# Fitting a nanobody to a DUF4878 protein

How do you grip a surface that is greasy in one place and charged in the next? This site on a bacterial DUF4878 domain-containing protein combines a helix bearing hydrophobic and acidic side chains with a polar, arginine-bearing region beside it. A binder has to cover the nonpolar groups while leaving the charges with partners or water.

The structures and binding outcomes here all come from computer prediction, not measurement.

Target sequence: MRRWGGLFLLPILFVFFLNACEEEESASPGPPEKHSRVYTLNEKYIIRGVANLLKEKGYADPKVDTEKGTVETDYIPAGNVRTKVVVTVKKLNQREREVTLLITTEKKVKEGWKAIKILEKPQYDKFFDEIEMQTYRELAKGY

Starting nanobody: QVQLQESGGGLVQAGGSLRLSCAASGNIDSSDVFGWYRQAPGKEREFVAAILIHGRGRYADSVKGRFTISRDNAKNTVYLQMNSLKPEDTAVYYCASPSDFYWGQGTQVTVSS

Backbone model:
């Protein structure tokens, strides 16, 4: 689990992307990309699951907007990098919900912050899997 | 409406095995996911396992490697194979459809030391 030890040892619960500090050395510049997955899970529990999952990852106060179906964080720093997460849940029909991740990662530079790409499809897939698992846990609590 | 009925609970000694069954009836075309949850006396209900329409199981850390969830779509039945049972597994086990919030009545599993 802690494959990236050393001075950038973020507690596992603070590192949505534990490799973020390590990967900043090989990161490329570029705007953040949206990634989506469709679930057949109730949006109320998806939103609760996302908010609680983000809290566990160190985003202490995710802002939930149930009318827009969004969960949005502030930036969280990890070394010279900071990350912000926006999750949008869109009802496609009676059964399907489209969950969209917009994860913005920025590197500290002399004149502020510059967007970089450090996440690939496997990291996004892992986050979508974590959202699914957390939603199952929220359903247990909702009864 | 969907009706869920659990069976297969009972008393078993530690280290033993049980297989739980969950028969689903009624209109289940909106329920692509089934799960098992459990509640021990004095504790909150917790997630145990879920099975996706694509047949992949998901497990709580406390049961991973010991429990296996499976599904027989022809019979609309979900199974939980429980091996290497521990006294800490003692609980009422509920079958559920997480997407539609349907729950069974529960089946008691008691693991003696």
């Amino acid at each position: 689990m802690r494959r990236w030890g050393g001075l950038f040892l973020l507690p596992i619960l603070f590192v949505f992307f534990l490799n973020a500090c390590e990967e900043e050395e090989s990161a490329s510049p570029g705007p953040p990309e949206k990634h989506s997955r469709v679930y057949t899970l109730n949006e109320k529990y998806i939103i609760r699951g996302v908010a609680n999952l983000l809290k566990e990852k160190g985003y202490a106060d995710p802002k939930v907007d149930t009318e827009k179906g969004t969960v949005e964080t502030d930036y969280i720093p990890a070394g010279n990098v900071r990350t912000k997460v926006v999750v949008t849940v869109k009802k496609l029909n009676q059964r399907e919900r489209e969950v969209t991740l917009l994860i913005t990662t920025e590197k500290k530079v002399k004149e502020g912050w510059k967007a970089i790409k450090i996440l690939e499809k496997p990291q996004y897939d892992k986050f979508f899997d974590e959202i699914e698992m957390q939603t199952y846990r929220e359903l247990a609590k909702g009864y | 409406q969907v009706q869920l009925q659990e069976s297969g609970g009972g008393l078993v000694q530690a280290g033993g095995s049980l297989r739980l069954s969950c028969a689903a009836s009624g209109n289940i075309d909106s329920s692509d996911v089934f799960g098992w949850y459990r509640q021990a006396p004095g504790k909150e209900r917790e997630f145990v396992a879920a099975i996706l329409i694509h047949g992949r199981g998901r497990y709580a850390d406390s049961v991973k490697g010991r429990f296996t969830i499976s599904r027989d779509n022809a019979k609309n039945t979900v199974y939980l194979q429980m091996n290497s049972l521990k006294p800490e597994d003692t609980a009422v086990y509920y079958c559920a459809s997480p997407s539609d919030f349907y729950w069974g009545q529960g089946t008691q599993v008691t693991v003696s030391s």

Residues are numbered sequentially along each chain, without an antibody numbering scheme. At the start, binder V33, F47, A50 and R58 gather around Y136 on the target helix.

## 1. A50S

A50S is predicted to destabilize the complex. Binder A50, in CDR2, rests against target Y136, but the serine variant yields no reliable pose to inspect. A hydroxyl may be costly to bury beside that ring. Alanine stays.

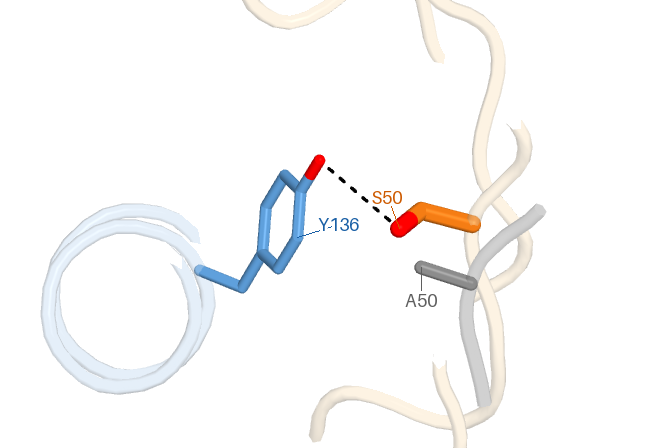
A50S beside target Y136, with the old side chain gray, the new one orange and the target blue. In every panel, a dashed line is a polar contact in that particular model; a bond that most other predictions lack is treated as absent in the text.

## 2. D29Q/I53G

With D29Q/I53G, predicted binding improves greatly over the starting design. In CDR1, binder D29 gives up a salt bridge to target R95, and Q29 lies against that arginine instead. Binder N27 gains a backbone hydrogen bond to R95, binder D32 also meets it, and binder P98 reaches target L41.

Binder position 53 makes no lasting contact as either residue, though glycine could change how CDR2 bends. Neither mutation can take sole credit, and both carry forward.

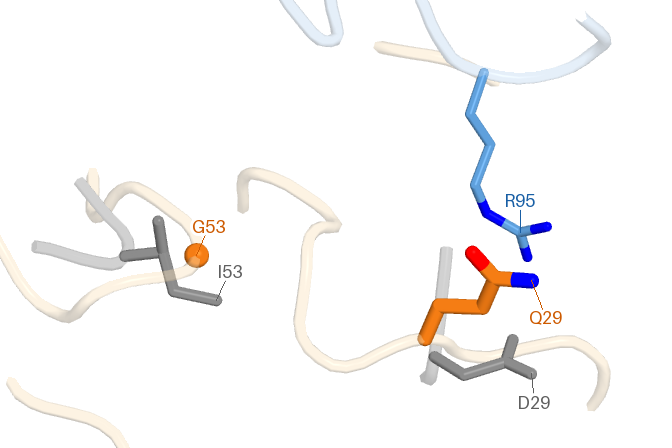
D29Q/I53G, shown with target R95.

## 3. F101V

F101V moves predicted binding up from the best design so far. In that design, binder F101 in CDR3 touches target N42 and Y45. Valine keeps both and adds target L139, while binder P98 and S99 gain backbone hydrogen bonds with N42. The smaller side chain may let CDR3 settle against the target loop. V101 is kept.

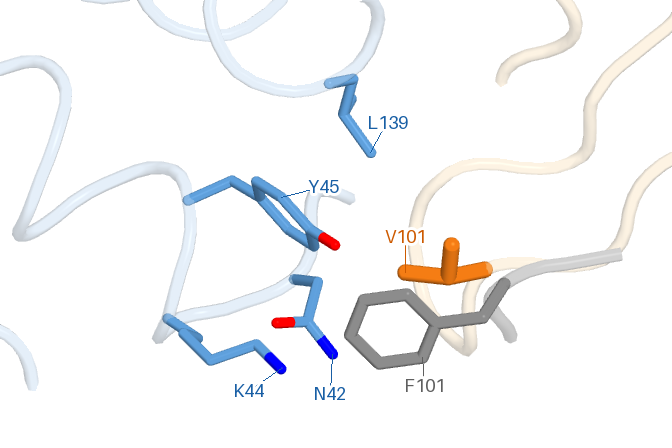
F101V among target N42, K44, Y45 and L139.

## 4. Y59F

The Y59F candidate is predicted to bind about as well as the best design so far. Either ring only grazes target M133, so the hydroxyl seems to matter little. A new contact between binder D100 and target Q94 brings no clear benefit, and Y59 stays.

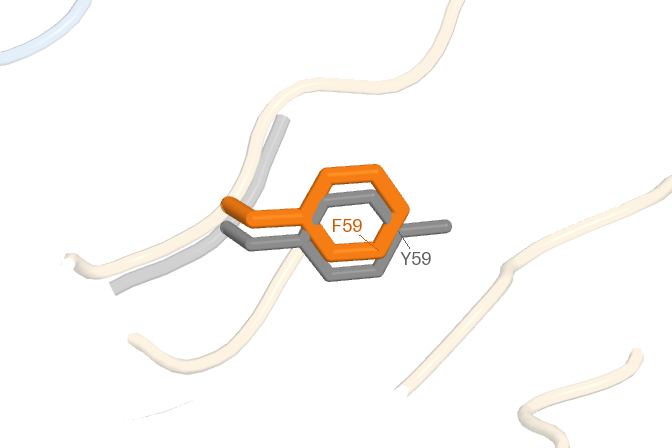
Y59F, with no target residue near enough to draw.

## 5. V33K

V33K destabilizes the modelled complex. Binder V33 lightly brushes target T40, L41 and Y136. Lysine contacts T40 and forms a salt bridge with target E132, but binder R58 loses its packing against E132, and binder S99 its packing against T40. Lysine appears to compete for partners already in use, and it is dropped.

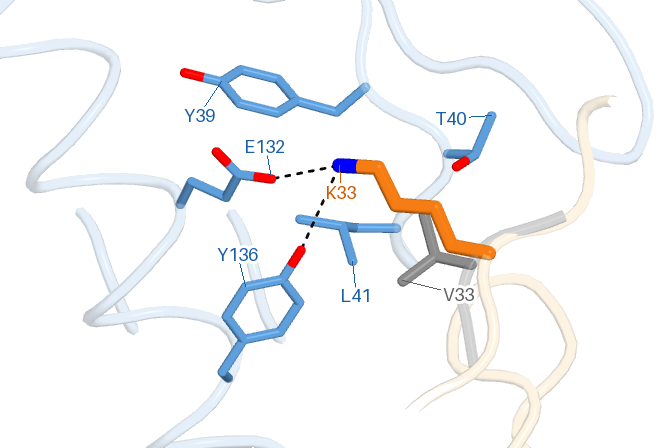
V33K with target Y39, T40, L41, E132 and Y136.

## 6. S99N

With S99N, predicted binding holds steady. Like binder S99, asparagine lies against target R95 and makes a backbone hydrogen bond to target N42. It also still hydrogen-bonds to target R97, though it loses contact with target T40. The exchange looks roughly even, and serine remains.

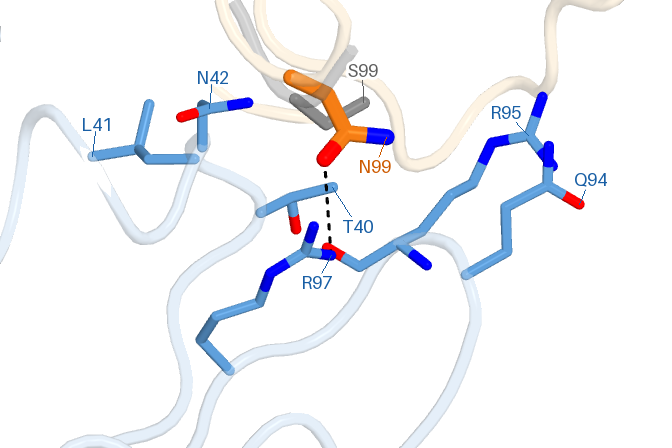
S99N with target T40, N42, R95 and R97.

## 7. N27H/R58N

N27H/R58N sends predicted binding down. Binder H27 keeps the backbone hydrogen bond to target R95 but loses the side-chain one. Binder N58 still covers target M133 and Y136, but a hydrogen bond replaces arginine's salt bridge and packing with target E132. Binder R56 picks up a salt bridge to E132, apparently without making up the loss. Either mutation could be responsible, and neither is kept.

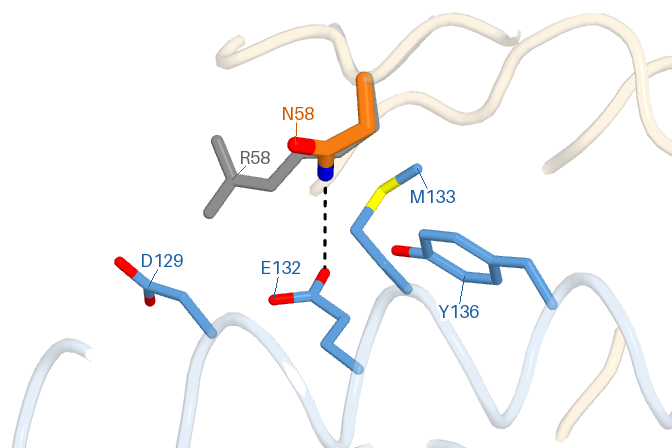
R58N facing target D129, E132, M133 and Y136.

## 8. S99D

The S99D candidate is predicted to be a worse binder than the best design so far. Aspartate gains a salt bridge to target R97 but gives up serine's packing against target T40 and R95. Binder P98 loses its backbone hydrogen bond with target N42, binder V101 comes away from N42, and binder N27 loses a hydrogen bond to R95. The charge pair seems not to repay this disruption, so S99 stays.

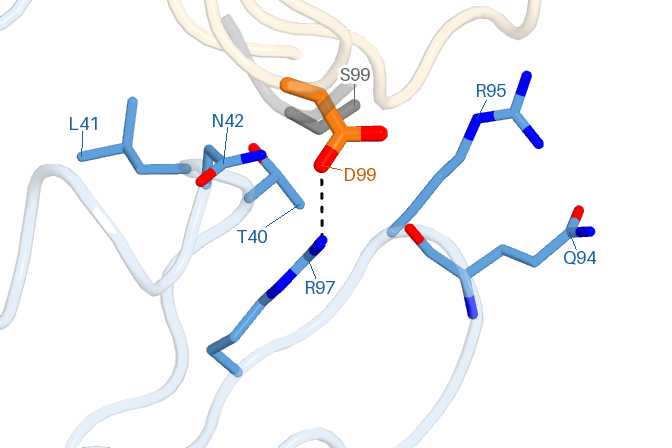
S99D with target T40, N42, R95 and R97.

## 9. Y59W

Y59W leaves the complex's predicted stability about unchanged. Even tryptophan only skims target M133, as tyrosine does, which suggests that binder position 59 sits at the margin of the interface. The mutation is set aside.

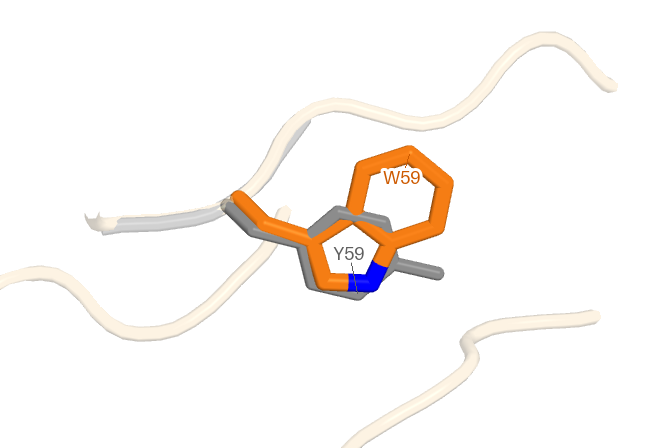
Y59W, with no target residue within drawing distance.

## 10. Q29Y

With Q29Y, computed binding stays level. Tyrosine leans on target R95 as glutamine does. Binder S31 gains a backbone hydrogen bond to target T40 while binder N27 loses a hydrogen bond to R95, changes that may cancel. Q29 remains.

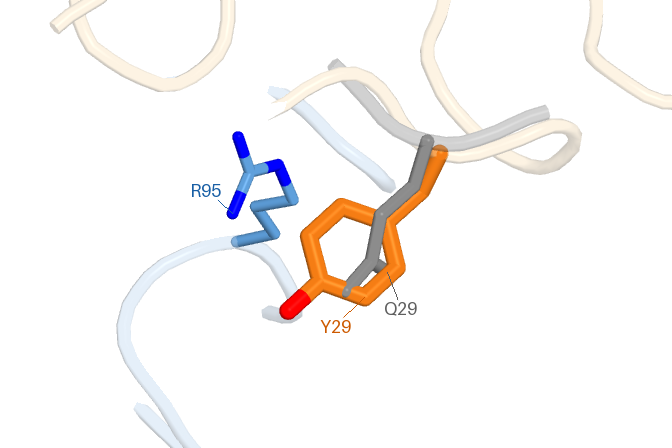
Q29Y beside target R95.

## 11. I28T/Q29Y

I28T/Q29Y leaves predicted binding flat. Binder position 28 hardly reaches target R95 before or after, and Y29 again takes over glutamine's contact with it. Binder N27 again loses a hydrogen bond, and this time binder V33 gains a backbone bond to target T40. Neither mutation is adopted.

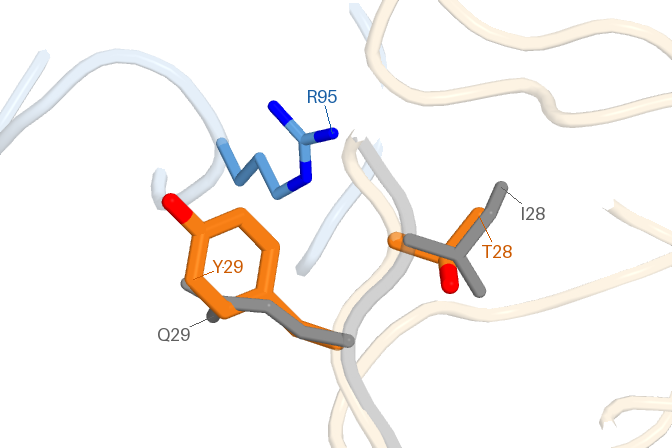
I28T/Q29Y beside target R95.

## 12. P98L

The P98L candidate is predicted to be a better binder than the best design so far. Binder P98 touches target L41 and L139 and pairs backbone to backbone with target N42. Leucine preserves all this and extends to target Y136, plausibly filling out the hydrophobic space between loop and helix. Binder V33 also settles against target T40, and binder D100 against target Q94. L98 carries forward.

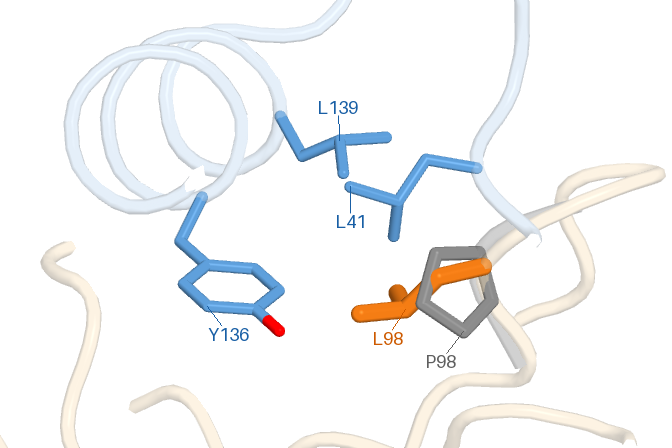
P98L among target L41, Y136 and L139.

## 13. S31T/S99A

S31T/S99A leaves the modelled complex about as stable as the best design so far. Binder position 31 stays at the fringe of target T40 and R95. Binder A99 loses contact with target L41 but holds on to T40, R95 and the backbone hydrogen bond to target N42, so serine's hydroxyl looks dispensable. The pair is not kept.

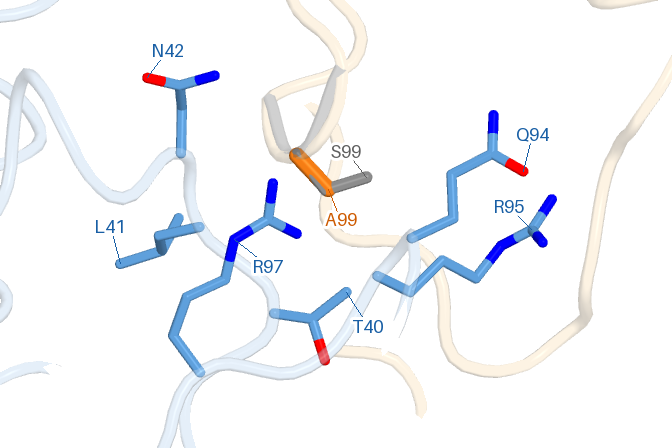
S99A with target T40, L41, N42 and R95.

## 14. Q29S/S99A

With Q29S/S99A, expected binding holds steady. Serine at binder position 29 still touches target R95. Binder A99 again lets go of target L41, and binder D100 no longer rests against target Q94. These contacts appear to be minor, and the best design so far stands.

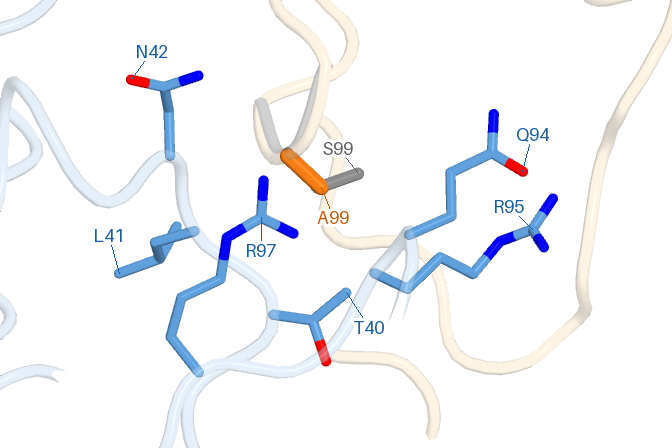
S99A with target L41, N42, Q94 and R95.

## 15. R56K/R58W

R56K/R58W leaves computed binding flat. Binder position 56 has no persistent target contact either way. Binder W58 trades arginine's salt bridge with target E132 for a hydrogen bond, still packs against E132, M133 and Y136, and adds target D129. Broad coverage of the helix may substitute for charge. Neither mutation is retained.

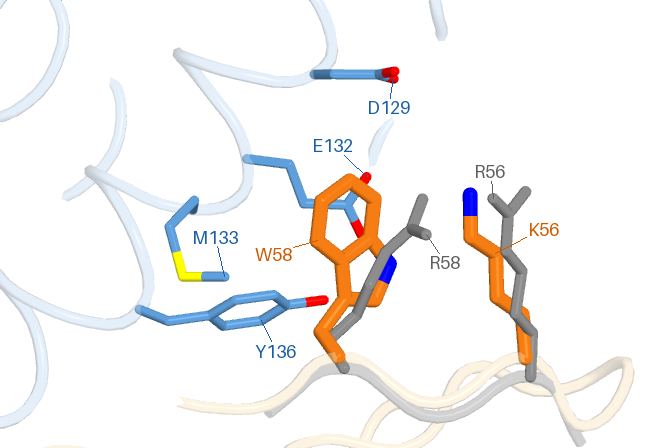
R56K/R58W, shown with target D129, E132, M133 and Y136.

## What this target wants

The best design overall is D29Q/I53G/P98L/F101V. It is predicted to bind far better than the start, with a confidently modelled interface.

Final sequence: QVQLQESGGGLVQAGGSLRLSCAASGNIQSSDVFGWYRQAPGKEREFVAAILGHGRGRYADSVKGRFTISRDNAKNTVYLQMNSLKPEDTAVYYCASLSDVYWGQGTQVTVSS

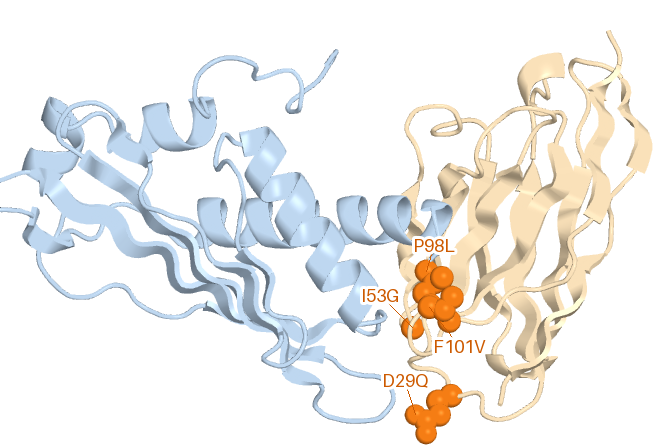
The final complex, with the target pale blue, the binder pale orange and the mutated side chains as orange spheres.

The predictions favor hydrophobic cover around target Y136 and L139, supplied by binder Y37, F47, A50, L98 and V101. Leucine fares better than proline at 98, and valine better than phenylalanine at 101. Binder position 58 seems to suit a large side chain that both covers the helix and bonds to target E132, such as arginine or tryptophan.

At the target's loops, the predictions favor backbone hydrogen bonds from binder positions 98 and 99 to target N42, with a compact, neutral residue at 99. Binder N27, Q29 and D32 surround target R95, and position 29 tolerates neutral side chains of very different sizes.

The models argue against serine at binder position 50, lysine at 33, aspartate at 99 and the N27H/R58N pair. On this surface, a new salt bridge is a poor predicted trade when it displaces existing packing and hydrogen bonds.